# Redesigning a nanobody against a hemerythrin-like protein

The target was a hemerythrin-like domain-containing protein from Rhodospirillales.

Target sequence: MIEINFPPLDSDHRFLMAMLDELARAAREGADANLLEDQSLEVTASLESHFAKEERMLEECLDAKRGQHMARHAELLDSMSAMNGAVLSALGPVGAYERVMSFANELALEVAAFDLEAAPGILALQKS

Starting nanobody, numbered sequentially along the chain: EVQLVESGGGLVQAGGSLRLSCVASGIKKSHRQQAWYRQPPGNERDWVATIYYRIYFYADSVKGRFTVSRDNAKNTLYLQMNSLEPEDTATYYCWDFRGEIWGQGTLVTVSS

Structure prediction before any mutation:
């Protein structure tokens, strides 16, 4: 079990945002569908790993809103998976860029909600 | 089927350097998000560094001393470890996020 530390979760969030920025940039530059698919799959894998970590933390602290966070995680994973290479290619460079950035904003809202609602309780249980 | 094999571990004196490799097989040529973790004796597995494309992140404990890199042509992940300290003694593992698979590990022992 990985010991929970608030700074490490912030690092995960920054890494995910950087990955999304790279996908958006590749889309804006007109990358082909195969490259966009590859990058989309990598973001999905990272997001799955990150949400699994957060969900374990939520369960361990018996957070009162954990069901809401898990539901938002599932919605975000569905949205990310839907941004596959074929979809992004069909939208064209500007449309794909906007779709990726829209998703990044939705993810940032969940990160902010997690920081406000869940992280203090998780840190209190993990303190030393 | 994705397989990861770490190598390059061994015994080294404090202040020394080692370079670890993780060769991936069963992967198409692609930019993979991969990471190094380490498990000190009797302790939990700790994150060390992650690389994706040109994005690099390091744990604070190794920042400035360790460098992660990837040779896409060889499907090989590297960890250059400099200024090694006894606290760096651990089994080092590579992780592939999309494959959800660990390597078998390579032991690094740093003696004082």
């Amino acid at each position: 079990m990985i010991e929970i530390n608030f700074p490490p979760l912030d690092s995960d969030h920054r890494f995910l945002m950087a990955m999304l920025d790279e996908l958006a940039r590749a889309a804006r530059e007109g990358a082909d569908a195969n490259l966009l698919e590859d990058q989309s799959l990598e973001v999905t894998a990272s997001l799955e790993s990150h949400f699994a970590k957060e969900e374990r933390m939520l369960e361990e602290c018996l957070d009162a809103k954990r069901g809401q966070h898990m539901a938002r995680h599932a919605e975000l994973l569905d949205s990310m998976s839907a941004m596959n290479g074929a979809v992004l290619s069909a939208l064209g460079p500007v449309g794909a860029y906007e779709r990726v950035m829209s998703f990044a904003n939705e993810l940032a809202l969940e990160v902010a909600a997690f920081d406000l609602e869940a992280a203090p309780g998780i840190l209190a249980l993990q303190k030393s | 089927e994705v397989q990861l094999v770490e190598s390059g571990g061994g015994l080294v004196q404090a202040g020394g350097s080692l370079r670890l490799s993780c060769v991936a097989s069963g992967i198409k040529k692609s930019h993979r998000q991969q990471a190094w973790y380490r498990q000190p004796p009797g302790n939990e597995r700790d994150w060390v560094a992650t690389i994706y494309y040109r994005i690099y992140f390091y744990a604070d404990s190794v920042k400035g001393r360790f460098t992660v890199s990837r040779d896409n042509a060889k499907n090989t992940l590297y960890l250059q470890m400099n200024s090694l300290e006894p606290e760096d003694t651990a089994t080092y593992y590579c992780w592939d996020f999309r494959g959800e698979i660990w390597g078998q590990g390579t032991l690094v022992t740093v003696s004082s």

All structures here were predicted, and all effects on binding were computed from them rather than measured.

## 1. Tyr53→Ile

The first design replaced Tyr53, a residue in the binder's CDR2 loop that rested against the target's Glu22. The binder bearing Tyr53→Ile was predicted to perform like the starting nanobody, which remained the baseline.

Isoleucine still leaned on Glu22, suggesting that this contact did not require a ring. Elsewhere, gains and losses may have cancelled: the binder's Arg32 gained a salt bridge to the target's Asp38, while its Gln33 lost hydrogen bonds with the target's Glu42.

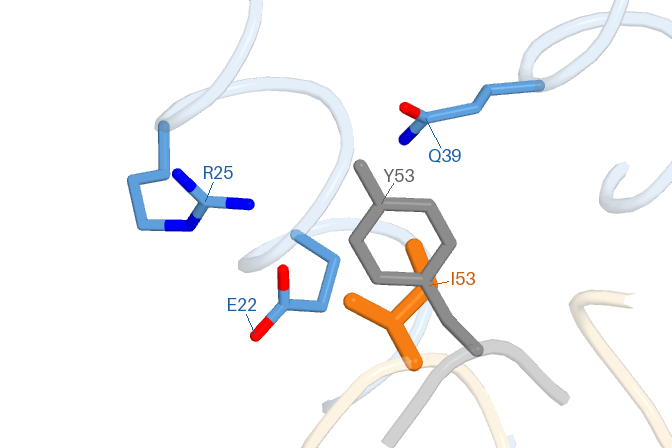
Tyr53→Ile beside Glu22, Arg25 and Gln39, with the old side chain in gray, the new one in orange and target residues in blue. Throughout, dashed lines are the polar contacts of just the one model drawn; the text goes by what most predictions agree on, which may be fewer bonds.

## 2. Phe97→Gln

In the binder's CDR3, Phe97 lay against the target's Ser49. Phe97→Gln was an affinity-enhancing replacement in the modelled complex, and it became the baseline.

Glutamine hydrogen-bonded to Ser49 and packed against Ala45, one turn away on the same target helix. An amide probably suited the serine hydroxyl better than a nonpolar ring did. The binder's framework Tyr37 also came into contact with the target's Phe6.

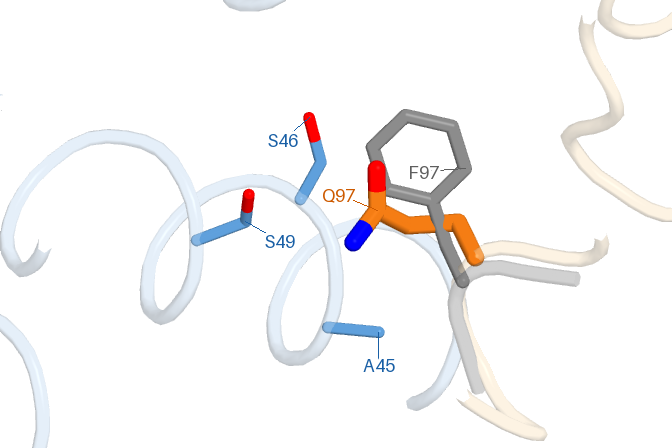
Phe97→Gln with the target's Ala45, Ser46 and Ser49.

## 3. Gly99→Ser

Gly99, also in the binder's CDR3, had no consistent contact with the target. Judged against the baseline, the Gly99→Ser variant's predicted hold was looser, and glycine stayed.

Serine found no partner either, so the contacts did not explain the loss. Glycine allows backbone angles that other residues resist, and the loop may have needed that freedom.

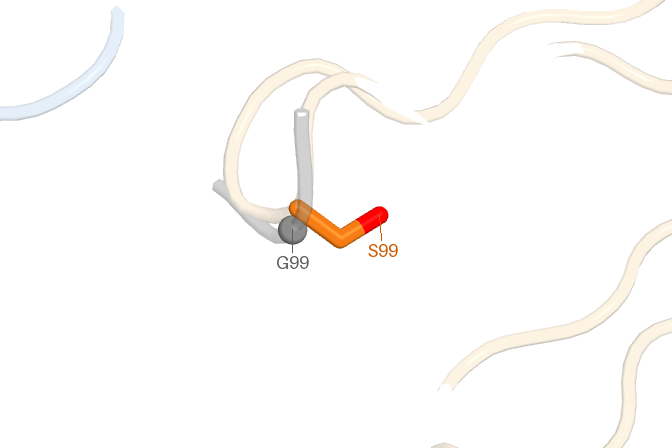
Gly99→Ser, with no target residue close enough to be drawn.

## 4. Ile55→His

The binder's Ile55, in CDR2, sat on the target's Phe15 and Ala18. After Ile55→His, the binder showed a large loss in predicted affinity, and the replacement was dropped.

The complex could not be modelled reliably, leaving no new contacts to interpret. A flat, polar histidine was presumably a poor substitute for a branched hydrocarbon on this nonpolar stretch of helix.

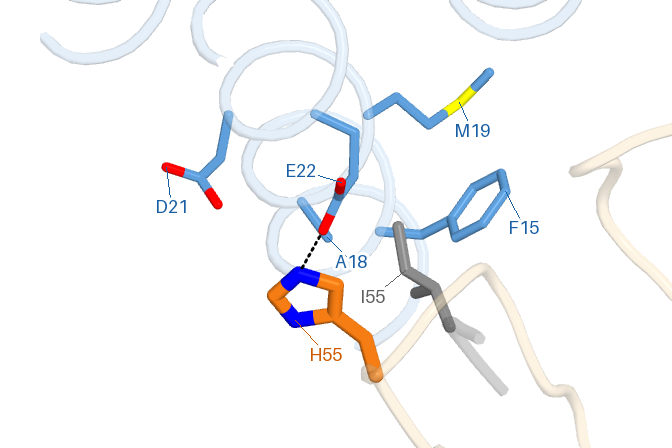
Ile55→His with the target's Phe15, Ala18, Met19, Asp21 and Glu22.

## 5. Arg98→Lys

Arg98 of the binder's CDR3 stretched across the target's Leu41, Glu42 and Ala45, forming a salt bridge with Glu42. The binder bearing Arg98→Lys was predicted to underperform the baseline by a wide margin, so arginine was kept.

No dependable binding arrangement emerged, even though the positive charge was preserved. Arginine's broad guanidinium group can donate hydrogen bonds in a geometry that lysine cannot copy, which may have mattered here.

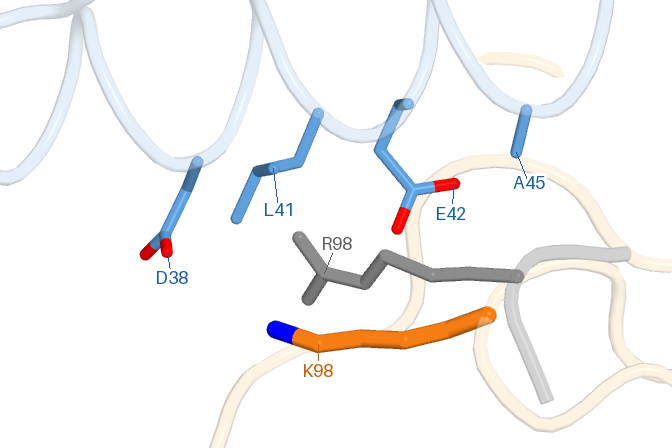
Arg98→Lys, laid onto the earlier design's pose, with the target's Asp38, Leu41, Glu42 and Ala45.

## 6. Tyr53→Ser

In the baseline carrying Gln97, the binder's Tyr53 touched the target's Glu22 and Gln39 and hydrogen-bonded to the latter. Tyr53→Ser was affinity-neutral in the modelled complex and was not adopted.

Serine only grazed Glu22 and no longer reached Gln39, while the binder's Ile55 picked up the target's Met19. Either the tyrosine's contacts were worth little, or the neighboring gain offset them.

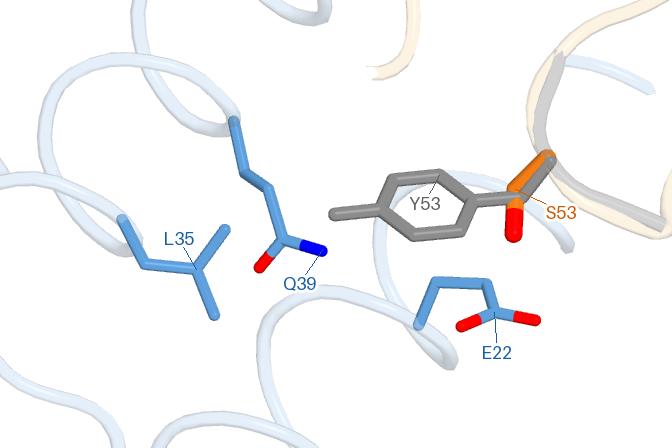
Tyr53→Ser with the target's Glu22, Leu35 and Gln39.

## 7. Tyr53→Ile

This design paired Ile53 with Gln97, again removing the binder tyrosine that touched the target's Glu22 and Gln39. The variant's computed hold was firmer than the baseline's, and Ile53 was carried forward.

Isoleucine kept the packing on Glu22, and the binder's Ile55 again reached the target's Met19. Serine had allowed that same Met19 contact, so isoleucine's advantage may have come from also covering Glu22. Since the replacement had been neutral in design 1, its benefit apparently depended on the rest of the binder.

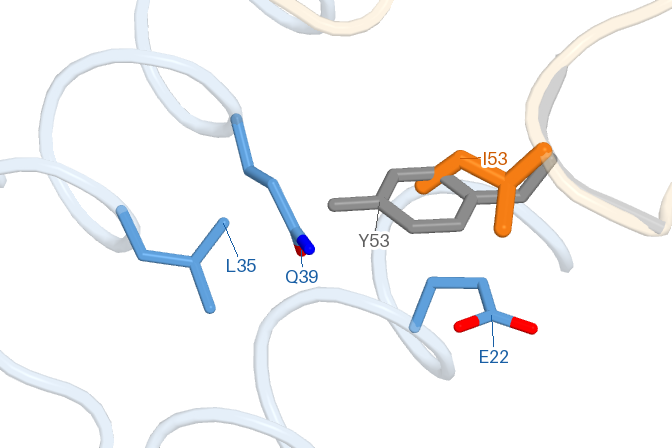
Tyr53→Ile with the target's Glu22, Leu35 and Gln39.

## 8. Phe57→Asp

The binder's Phe57, in CDR2, lay across the target's Ser11, Arg14 and Phe15. After Phe57→Asp, the binder showed a gain in predicted affinity, giving a new baseline with Ile53, Asp57 and Gln97.

Aspartate retained only the Phe15 contact, so extra packing was not the explanation. Its negative charge may have been welcome near the positive Arg14, although no salt bridge appeared.

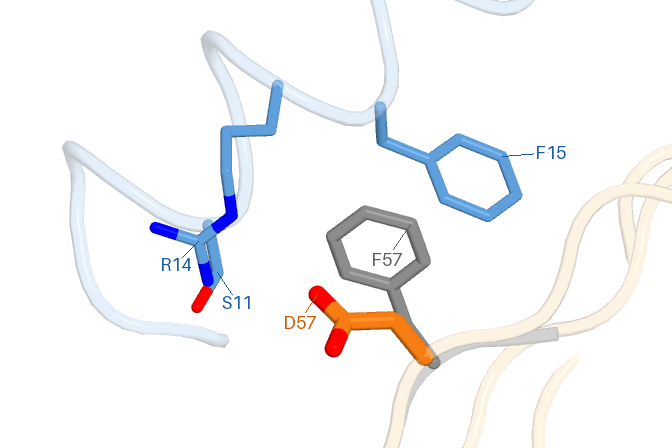
Phe57→Asp with the target's Ser11, Arg14 and Phe15.

## 9. His31→Asn

His31, in the binder's CDR1, hydrogen-bonded through its backbone to the target's Asp38. The binder bearing His31→Asn was predicted to perform on a par with the baseline, which stayed in place.

Asparagine merely brushed the target's Leu35, Asp38 and Glu42. The hydrogen bond disappeared without evident cost, suggesting that it contributed little.

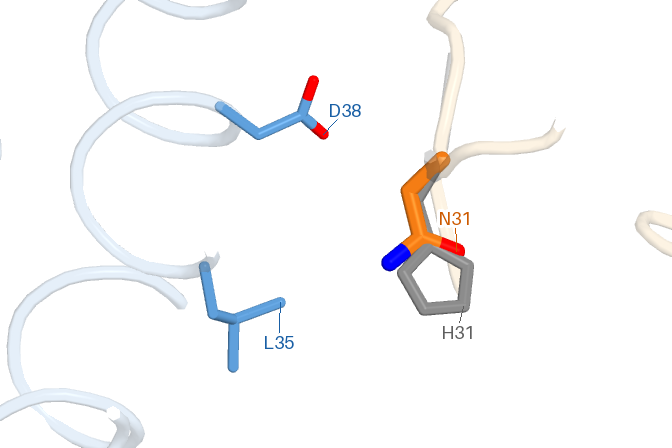
His31→Asn with the target's Leu35 and Asp38.

## 10. Gln33→Leu

The binder's Gln33, in CDR1, packed against the target's Phe15 and Met19, and its backbone hydrogen-bonded to the target's Glu42. Gln33→Leu was strongly affinity-reducing in the modelled complex and was discarded.

Leucine kept the nonpolar contacts but not the hydrogen bond. The binder's His31 and Arg98 also lost hydrogen bonds with the target's Asp38, and its Ile55 left Met19. Glutamine may have helped position the surrounding loops in a way that a purely hydrophobic side chain could not.

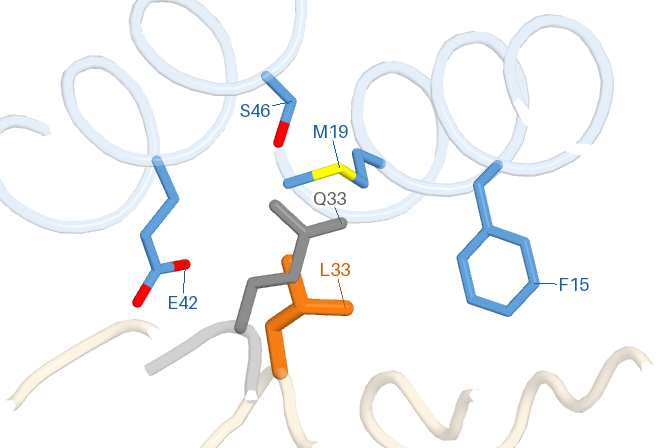
Gln33→Leu with the target's Phe15, Met19, Glu42 and Ser46.

## 11. Lys29→Ser

Lys29, in the binder's CDR1, made no lasting contact with the target. With Lys29→Ser, the predicted hold was neither firmer nor looser, and the baseline was unchanged.

Serine also stayed clear of the target. The binder's His31 traded its hydrogen bond with the target's Asp38 for packing on Leu35, suggesting that this part of the loop could rearrange cheaply.

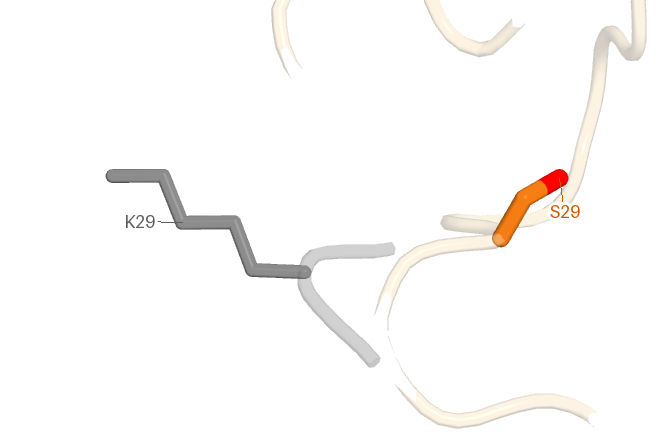
Lys29→Ser, with the old binder laid onto the new pose and no target residue close enough to be drawn.

## 12. Gln33→His

Histidine was next to replace the binder's Gln33, with its contacts to the target's Phe15, Met19 and Glu42. After Gln33→His, predicted affinity fell far below the baseline's, and glutamine stayed.

Like leucine, histidine touched Phe15 and Met19 but lost the backbone hydrogen bond to Glu42. The binder's Ile55 slipped off Met19, and its Gln97 off the target's Ala45. That hydrogen bond had also vanished harmlessly in design 1, so the likelier cause was a wider misfit once glutamine's slender, flexible amide side chain was gone.

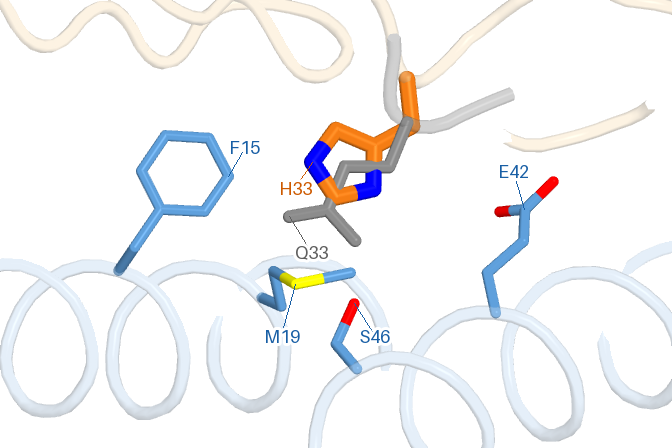
Gln33→His with the target's Phe15, Met19, Glu42 and Ser46.

## 13. Tyr56→Ile

The binder's Tyr56, in CDR2, only skimmed the target's Phe15. The binder bearing Tyr56→Ile was predicted to match the baseline and was not taken further.

Isoleucine made the same marginal contact. Unlike its neighbor Ile55, this position seemed too peripheral for the change of shape to matter.

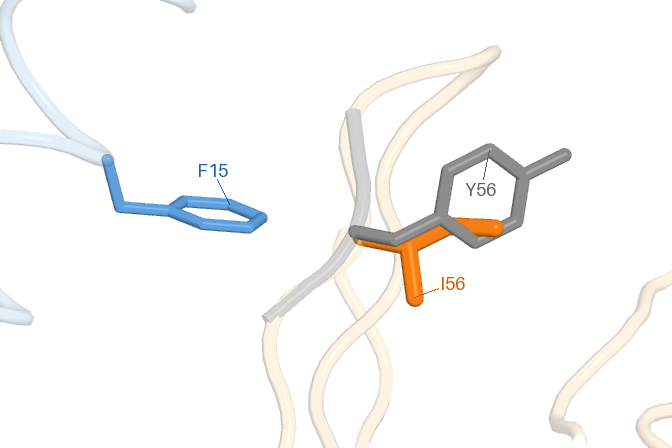
Tyr56→Ile with the target's Phe15.

## 14. His31→Gly

This design removed the side chain of the binder's His31, whose backbone bonded to the target's Asp38. His31→Gly was affinity-neutral in the modelled complex, so the baseline kept histidine.

Glycine lost the bond and made only faint contact with the target's Glu42. Meanwhile, the binder's Lys28 formed a salt bridge with Asp38 as its Arg98 lost one, a possible compensation. As with asparagine, the histidine side chain appeared dispensable.

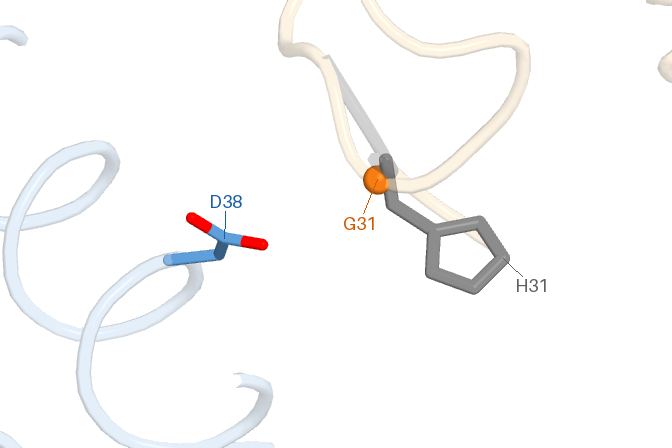
His31→Gly with the target's Asp38.

## 15. Arg98→Ser

In this baseline, the binder's Arg98 formed salt bridges with the target's Asp38 and Glu42, hydrogen-bonded to the Asp38 backbone, and lay along Leu41, Glu42 and Ala45. The Arg98→Ser variant's computed hold was much looser, and it was set aside.

Serine made no stable contact, and the binder's Arg32 also lost its salt bridge to Glu42. The binder's Lys29 paired with Glu42 instead, but apparently could not make up for the missing arginine.

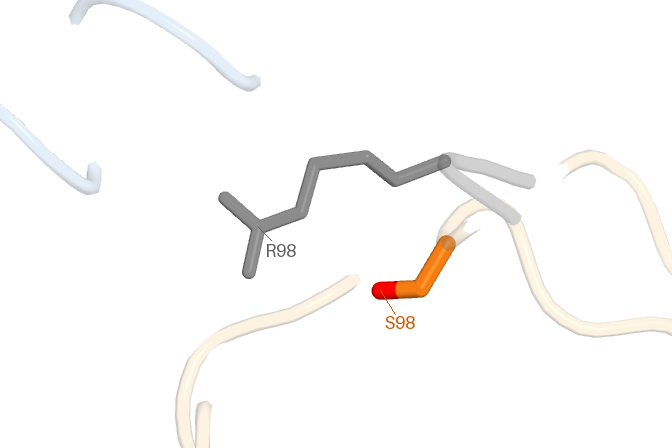
Arg98→Ser, with the old binder laid onto the new pose and no target residue close enough to be drawn.

## 16. Tyr52→Lys

The binder's Tyr52, in CDR2, packed against the target's Phe15, Met19 and Glu42. After Tyr52→Lys, the binder showed a steep loss in predicted affinity, so tyrosine remained.

The prediction did not settle on a trustworthy complex. Lysine could in principle have paired with Glu42, but it probably could not replace a broad ring against Phe15 and Met19, where a charge would be costly to bury.

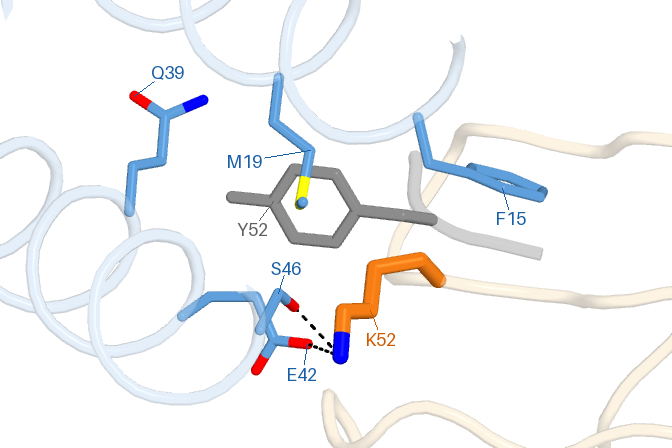
Tyr52→Lys with the target's Phe15, Met19, Gln39, Glu42 and Ser46.

## 17. Arg98→Tyr

Here a large aromatic residue replaced the binder's Arg98, which bridged the target's Asp38 and Glu42. The binder bearing Arg98→Tyr was predicted to fall far short of the baseline and was not kept.

Tyrosine did not engage the target consistently. The binder's Arg32 again lost its salt bridge to Glu42, and its Gln97 left the target's Ala45. Bulk without positive charge seemed to offer little to this acidic patch.

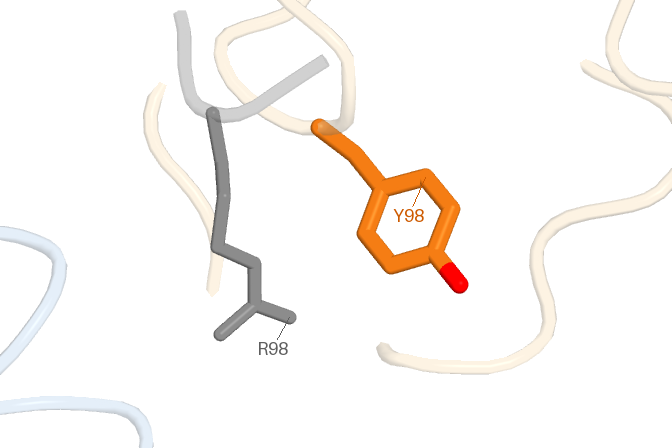
Arg98→Tyr, with the old binder laid onto the new pose and no target residue close enough to be drawn.

## 18. Arg98→Asn

A short amide then replaced the binder's Arg98, the residue spanning the target's Asp38, Leu41, Glu42 and Ala45. Arg98→Asn was sharply affinity-reducing in the modelled complex, and the baseline stood.

Asparagine found no steady partner, and the binder's Arg32 and Gln97 lost the same contacts as with tyrosine. Together with the lysine and serine results, this suggested that the site needed arginine's reach, charge and hydrogen-bonding geometry combined.

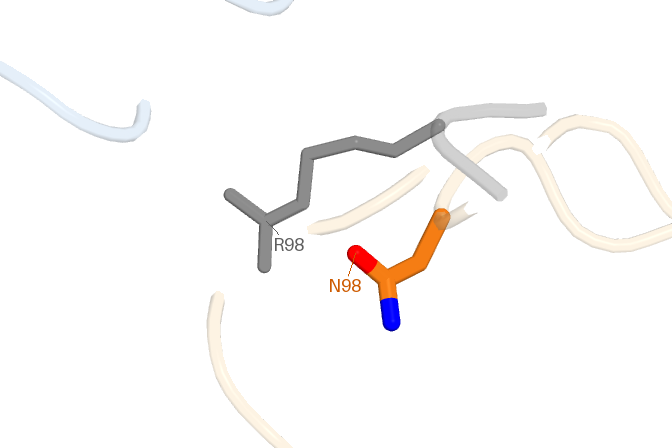
Arg98→Asn, with the old binder laid onto the new pose and no target residue close enough to be drawn.

## 19. Ile55→Leu

The binder's Ile55 by now covered the target's Phe15, Ala18 and Met19. The Ile55→Leu variant's predicted hold was about as firm as the baseline's, and isoleucine was retained.

Leucine preserved those contacts and added the target's Glu22, while the binder's Ile53 lost its own contact there. Set beside the histidine result, this suggested that hydrophobic character mattered more than exact branching.

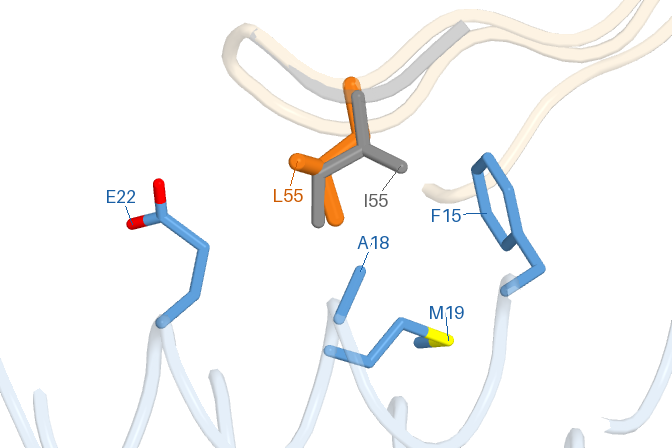
Ile55→Leu with the target's Phe15, Ala18, Met19 and Glu22.

## What this target wants from a binder

The best design was design 8, which combined Tyr53→Ile, Phe57→Asp and Phe97→Gln. It ranked far above the starting nanobody in predicted binding, and its interface was modelled with confidence.

Final sequence: EVQLVESGGGLVQAGGSLRLSCVASGIKKSHRQQAWYRQPPGNERDWVATIYIRIYDYADSVKGRFTVSRDNAKNTLYLQMNSLEPEDTATYYCWDQRGEIWGQGTLVTVSS

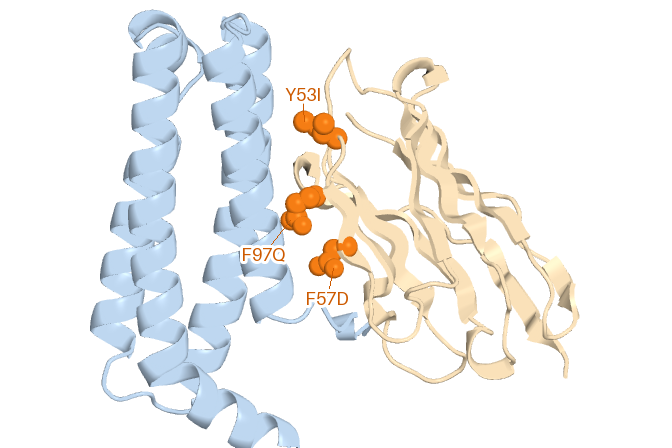
The final complex, with the target in pale blue, the binder in pale orange and the side chains that differ from the start as orange spheres.

The predictions favored covering the target's nonpolar Phe15, Ala18 and Met19 patch with the binder's Tyr52 and an aliphatic residue at position 55, either isoleucine or leucine. They also favored Gln33, between that patch and the target's Glu42. At the target's acidic Asp38 and Glu42, they called for the binder's Arg98, with Arg32 supplying another salt bridge to Glu42.

Around this core, the predictions preferred smaller side chains to the original aromatics: Ile53 against the target's Glu22, Asp57 near its Arg14 and Phe15, and Gln97 by its Ala45 and Ser49. Binder positions 29, 31 and 56 tolerated the replacements tried. The binder's framework, including Tyr37, Glu44 through Trp47, and Trp102, also gripped the target's N-terminal stretch from Ile2 to Pro8, partly through backbone pairing, though no design tested those residues.

In the binder, the predictions argued against lysine at position 52, histidine at 55, leucine or histidine at 33, serine in place of Gly99, and every substitute tried for Arg98, even one that kept its charge.